Biochemist: Which surface does this minibinder cover on its target, a cysteine hydrolase family protein from Lactobacillaceae?

The target: MEQNILLVIDVQVGTMRFLWGKQEFLKRINSLIKDFRDRRQPIIFVKQAHQGTFYPGLNVQEDDMVFMKKHPSAFTVPKFAQQLQQLQPDKLVVTGLMSNACVQATTVSALKNNYAVVLVEDAHDSVIKPLRNFYNKVLSSRGAQLIATADYLKNISSHKNNLTAR

The starting binder: DEVEENYLAVPFEDDGEDYVVVFLVRREGDDETILSKVYPADDDDMDPDDLDDSYDDLPDSVQEKIRDEIDWFYGLN

Structure prediction before any mutation:
Amino acid sequence: MEQNILLVIDVQVGTMRFLWGKQEFLKRINSLIKDFRDRRQPIIFVKQAHQGTFYPGLNVQEDDMVFMKKHPSAFTVPKFAQQLQQLQPDKLVVTGLMSNACVQATTVSALKNNYAVVLVEDAHDSVIKPLRNFYNKVLSSRGAQLIATADYLKNISSHKNNLTAR
Amino acid sequence: DEVEENYLAVPFEDDGEDYVVVFLVRREGDDETILSKVYPADDDDMDPDDLDDSYDDLPDSVQEKIRDEIDWFYGLN
Repeated sequence: MEQNILLVIDVQVGTMRFLWGKQEFLKRINSLIKDFRDRRQPIIFVKQAHQGTFYPGLNVQEDDMVFMKKHPSAFTVPKFAQQLQQLQPDKLVVTGLMSNACVQATTVSALKNNYAVVLVEDAHDSVIKPLRNFYNKVLSSRGAQLIATADYLKNISSHKNNLTAR
Repeated sequence: DEVEENYLAVPFEDDGEDYVVVFLVRREGDDETILSKVYPADDDDMDPDDLDDSYDDLPDSVQEKIRDEIDWFYGLN
């Protein structure tokens, strides 16, 4: 069975502050969190220093894996990188804030570290709304796979699990 | 000898209007080049392939914001 990790990057009071469409964005993130919990697949939450607490209504639990970073890429945190090496995921499923900053930096780092990346194209966002689609173009050209939240939740990737799963 | 290319973006206001400058930073050894393009902040047609050599023509305040973003993105404090 494929083991994926959901990355929820920097969904905090500070980063959400000026975001238009907060509630629909949070709903997409929480739907993915629920899916990963239902499938018993790992979820990693990342916080940026000085951006406040996790945003109220984010479905983070006390025993979840959380890493704090001071730089754009989560890969600058040694324990984060070590945790990924220990888990050895088939894919990193990337979500969070902001499209043009920490989402981009972490995605680029993941690709450089030879992880397969799934970027959830409507589960990252920016205050400057056109930047979400701009970075979907940039990051897919770098090798990230794009998928919409709704399509991820349909389990389309496991169309036939019989003999072709590998 | 390694080449690093990253697309970055910074907002700015001019005469009451909101813009974004999107820029590509290319680093190869000691060399750094910047391609850029200014868009209205609500422009849905931003294209990574349309950046050009207009960086030097940007206002000094915008160039300073670009430098700050580069320094932050690469962790150069």

Structural biologist: A largely hydrophobic patch, built from helices bearing the target's Q104, V108, L131, F134, Y135 and V138, and loops bearing its P72, A101 and I128. The binder meets it with two strands, a loop and a helix. All structures and outcomes here are modeled predictions, not measurements.

Biochemist: What does E5Q/P11L/V20Y do to the binder?

Structural biologist: It is predicted to weaken binding greatly. Binder Q5 keeps the backbone hydrogen bond to target R142, and L11 still meets target I128. The bulkier Y20 reaches beyond I128 to target P130 and L131, while binder P48 loses target K137. These contacts don't explain so large a drop.

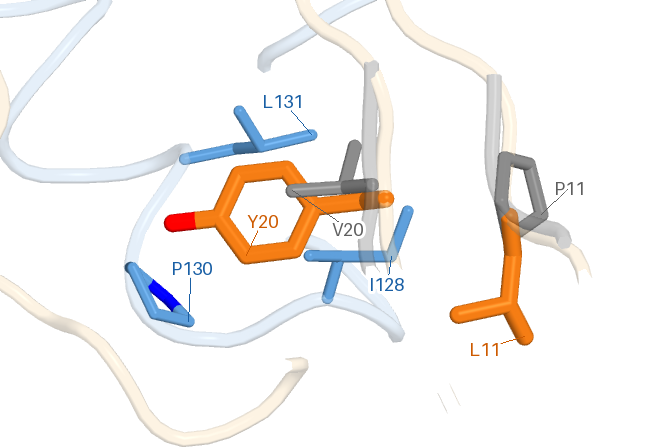
V20Y and P11L beside target I128, P130 and L131, with old side chains gray, new ones orange and target residues blue. Each close-up shows one of several predicted models, with close polar atoms joined by dashes; only those that persist from model to model count as bonds in the text.

Biochemist: And M46Q/F73W/G75L?

Structural biologist: That is expected to hurt badly, and the model cannot place the binder reliably. Binder M46 lay against target P130 and F134, and binder F73 against target A105. Polar glutamine may suit that greasy spot poorly, or tryptophan may crowd the helix contact.

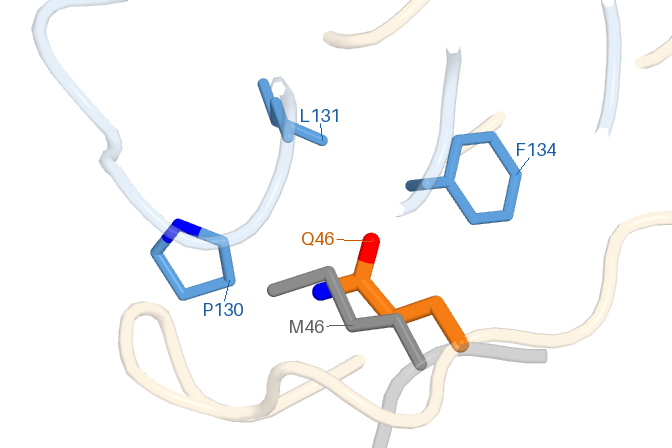
M46Q laid onto the earlier design's pose, with target P130, L131 and F134.

Biochemist: How does Y7D/V22P/D43A compare?

Structural biologist: It is inferior by the score. On the binder's first strand, D7 keeps the backbone bonds to target Q104 and Y135 and gains a salt bridge to R142, but loses tyrosine's contact with F134. Binder P22 still touches F134, though proline generally suits strands poorly. The salt bridge apparently cannot offset the combined costs.

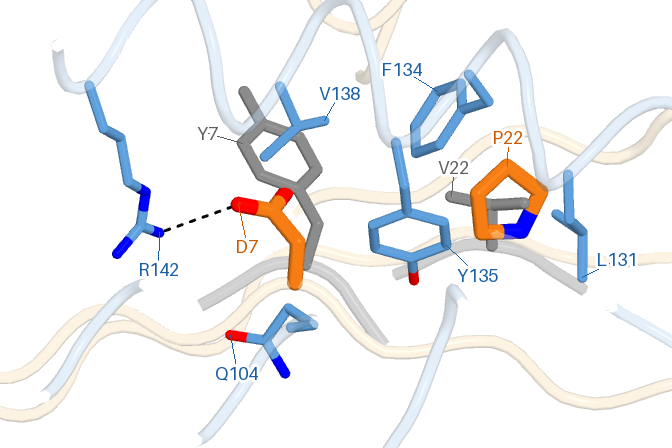
Y7D and V22P with target Q104, F134, Y135, V138 and R142.

Biochemist: What about N6E/A9L/D44N?

Structural biologist: The model finds it far less likely to bind, with no dependable pose. Binder N6 and D44 only grazed the target, whereas A9 sat against target L131. Leucine may not fit there, though nothing isolates it.

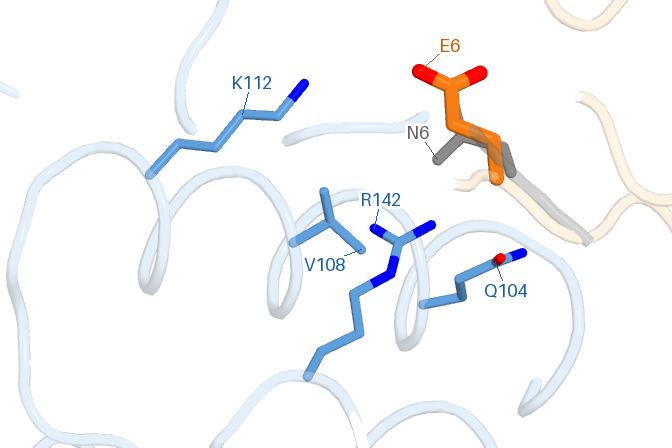
N6E laid onto the earlier design's pose, near target Q104, V108, K112 and R142.

Biochemist: And Y7N/D44I/P48V?

Structural biologist: It is computed to be strongly unfavorable. Binder N7 retains its backbone bonds but no longer rests against target F134 and Y135. In the binder's loop, V48 loses target K137 and V138, and M46 loses its backbone bond to K137. The ring at 7 and proline's rigidity may both help seat the binder on this helix.

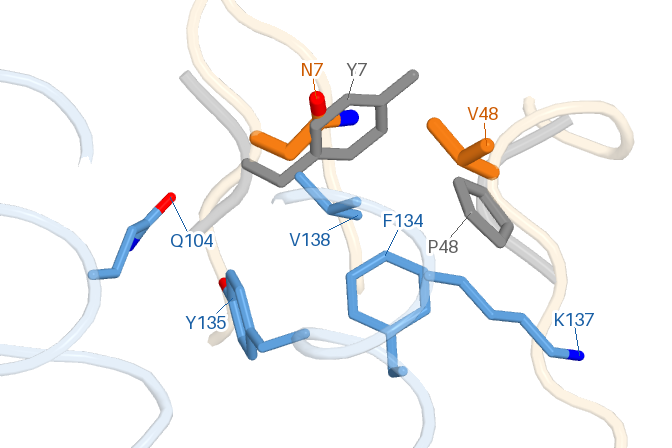
Y7N and P48V with target Q104, F134, Y135, K137 and V138.

Biochemist: How does L8M/V22M/D43M fare?

Structural biologist: It is far inferior by the score, and its placement is uncertain. Binder L8 made a backbone bond to target Y135, and V22 touched target F134. Flexible methionines might support those strands less well.

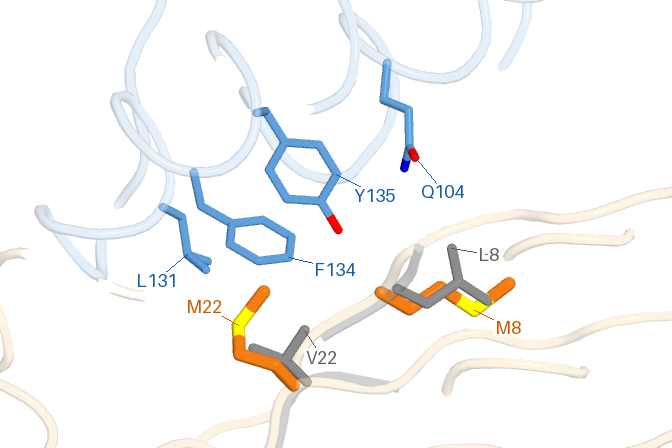
V22M and L8M with target Q104, L131, F134 and Y135.

Biochemist: What happens with N6F/D14H/T33S?

Structural biologist: Predicted binding weakens sharply, and no trustworthy pose emerges. Binder N6 only skimmed target Q104, V108 and R142, and binder D14 and T33 had no lasting target contact, so the contacts offer no explanation.

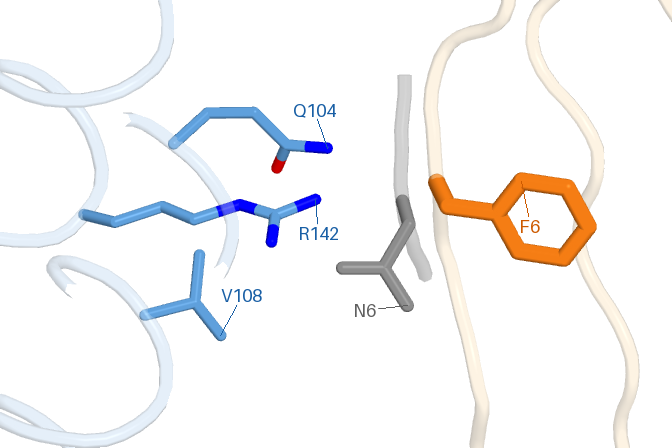
N6F near target Q104, V108 and R142.

Biochemist: And Y7I/L8F?

Structural biologist: The pair is expected to hurt considerably. The strand's backbone bonds survive, and binder A9 adds one to target Y135. But I7 loses tyrosine's side-chain contact with Y135, binder M46 loses target P130, and both M46 and P48 let go of target K137. Hydrophobicity alone seems insufficient at 7, though L8F may share the blame.

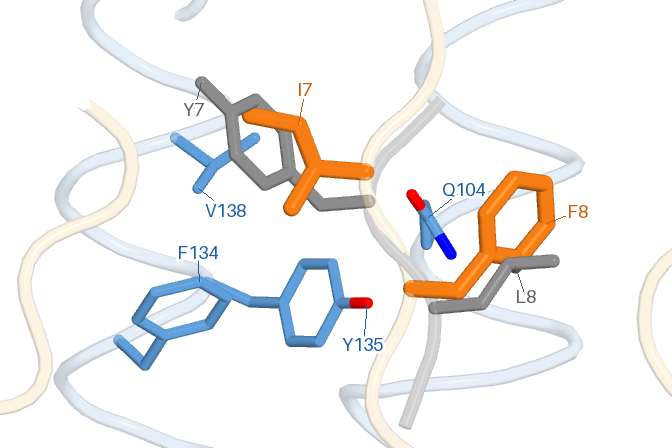
Y7I and L8F with target Q104, F134, Y135 and V138.

Biochemist: What does V22W/P48L do?

Structural biologist: By the model, binding becomes much less likely, and the pose is unresolved. Binder V22 and P48 both touched target F134, so larger side chains may crowd that ring.

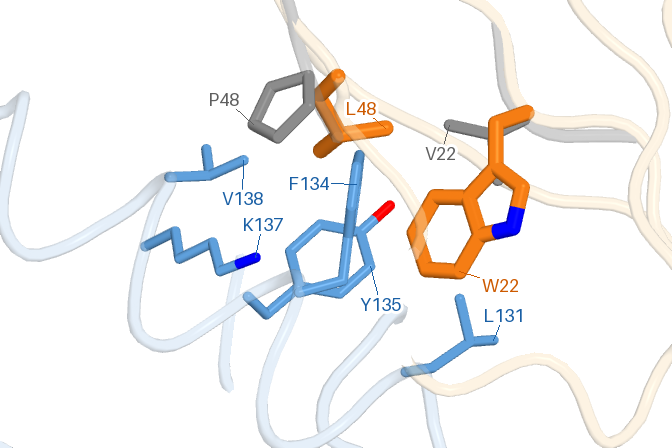
P48L and V22W laid onto the earlier design's pose, around target F134, K137 and V138.

Biochemist: And N6Q/M46F/E69A?

Structural biologist: It is computed to be very unfavorable, without a reliable pose. Of these binder residues, only M46 had substantial target contact. Its pliable chain may fit between target P130 and F134 better than a rigid ring does.

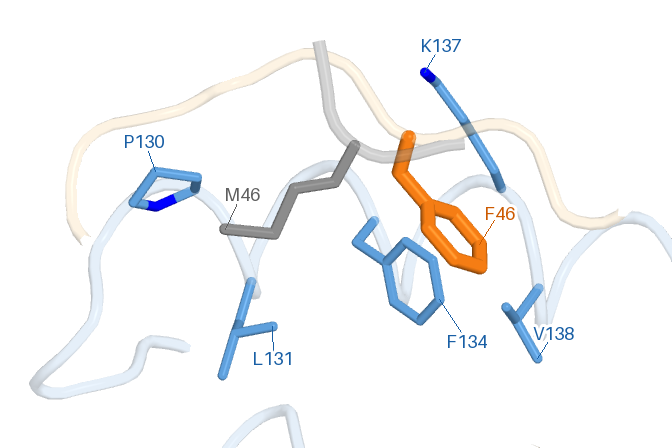
M46F laid onto the earlier design's pose, with target P130, F134 and K137.

Biochemist: How about L8Y/V20L/A41V?

Structural biologist: It is predicted to weaken binding substantially. Binder Y8 keeps the backbone bond to target Y135, L20 adds target L131 to its I128 contact, and V41 stays peripheral. The contacts don't account for the loss.

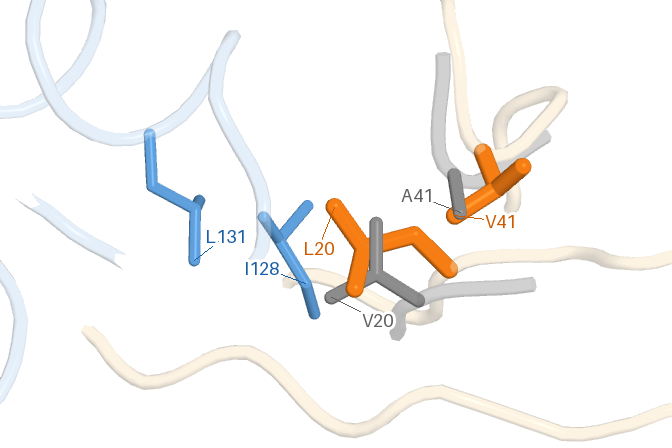
V20L and A41V beside target I128 and L131.

Biochemist: What about N6F/Q63K?

Structural biologist: It is predicted to strengthen binding and becomes the working design. Binder F6 settles against target Q104 and V108, which asparagine only brushed, while K63 has no persistent target contact. Binder F73 gains target A101, although L8 loses its bond to target Y135 and P48 loses target K137. Covering hydrophobic V108 with a ring plausibly helps, but N6F fared poorly alongside D14H/T33S, so its companions matter.

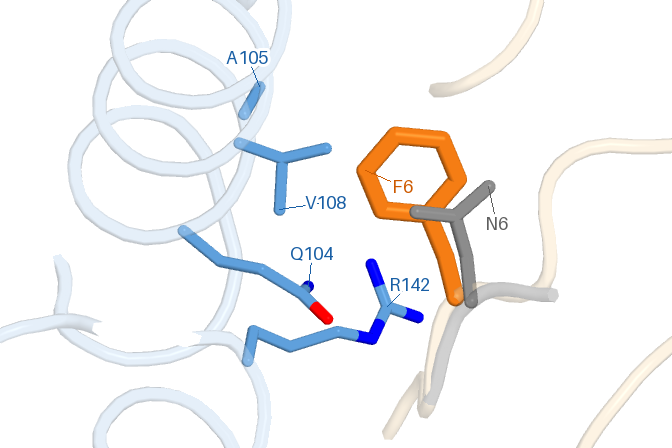
N6F with target Q104, A105, V108 and R142.

Biochemist: From there, F6K/A9G/P11L?

Structural biologist: That variant is much less likely to bind, by the model, and has no settled pose. Binder F6, A9 and P11 covered target V108, L131 and I128, respectively. Lysine brings charge to a nonpolar spot, and glycine removes a side chain and may loosen the strand.

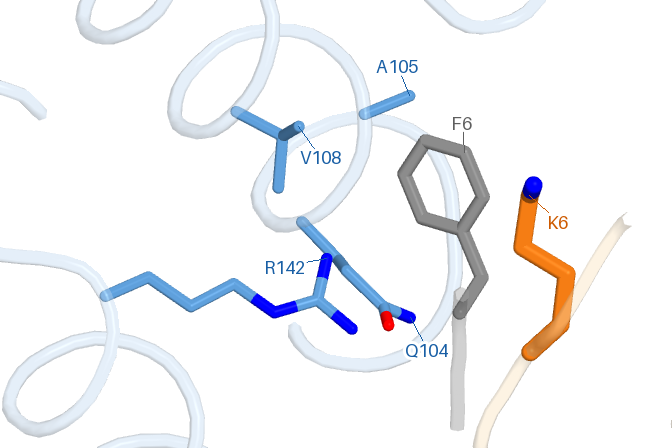
F6K with target Q104, A105, V108 and R142.

Biochemist: And T33S/S36A/K37Q?

Structural biologist: It is expected to help, so the working design takes all three replacements. They lie on the binder's third strand, without steady target contact before or after. Binder L8 regains its backbone bond to target Y135, suggesting an indirect effect on how the sheet sits.

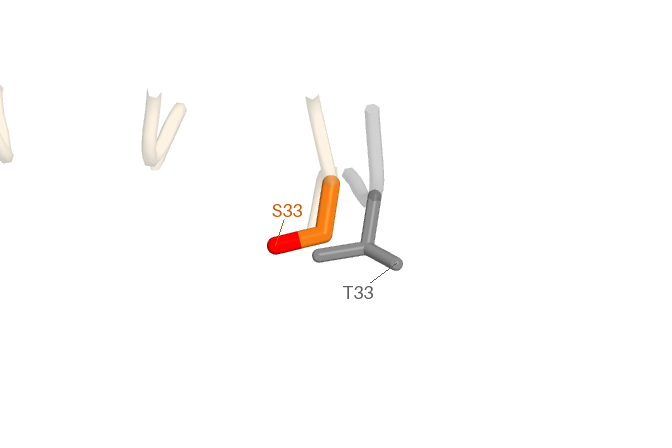
T33S, with no target residue close enough to draw.

Biochemist: What does E28Q/K65Q/Y74F do?

Structural biologist: It is superior by the score and is carried forward. These positions, on the binder's second strand and helix, make no sustained target contact either way. Binder E2 gains a salt bridge to target K112, which may contribute, but no single replacement can be credited.

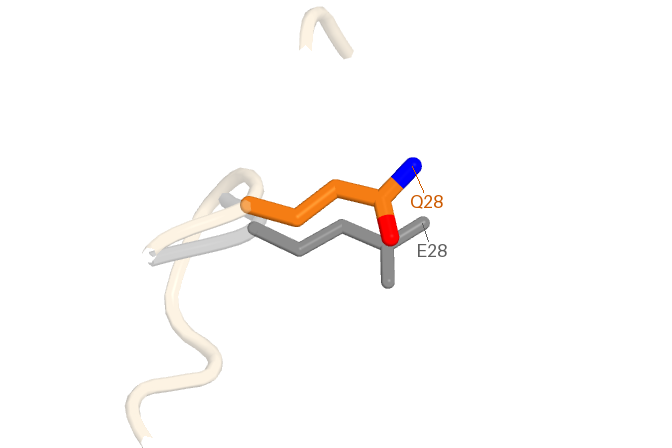
E28Q, with no target residue close enough to draw.

Biochemist: Which design is best overall?

Structural biologist: The one combining N6F/Q63K, T33S/S36A/K37Q and E28Q/K65Q/Y74F. It has a confidently modeled interface and is predicted to bind far better than the start.

Its sequence: DEVEEFYLAVPFEDDGEDYVVVFLVRRQGDDESILAQVYPADDDDMDPDDLDDSYDDLPDSVKEQIRDEIDWFFGLN

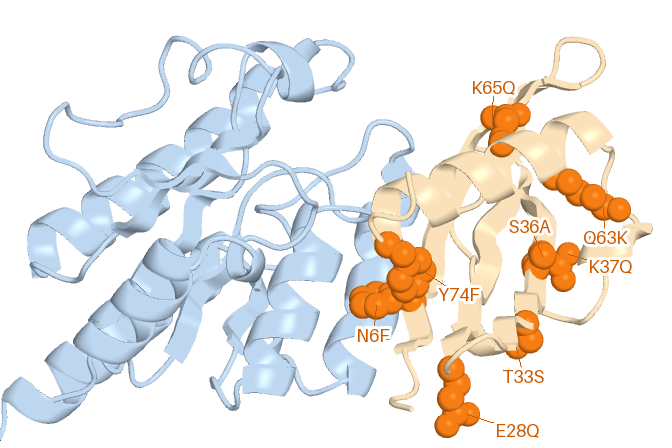
The final complex, with the target pale blue, the binder pale orange and side chains that differ from the start as orange spheres.

Biochemist: So what does this target want from a binder?

Structural biologist: The predictions favor a strand whose backbone bonds to target Q104, Y135 and R142, with aromatic binder F6 over target V108 and binder Y7 against target F134, Y135 and V138. They favor compact, nonpolar binder residues at 9, 11, 20 and 22 over target I128, L131 and F134. Binder M46 and P48 flank target F134, binder W72 and F73 cover the area around target A101, and acidic binder E2 pairs with target K112.

They lean against losing the ring at binder position 7, putting lysine at 6, replacing L8, M46 or P48, and enlarging the compact residues, even when that adds contacts. Since replacements always come in groups, these preferences remain inferences.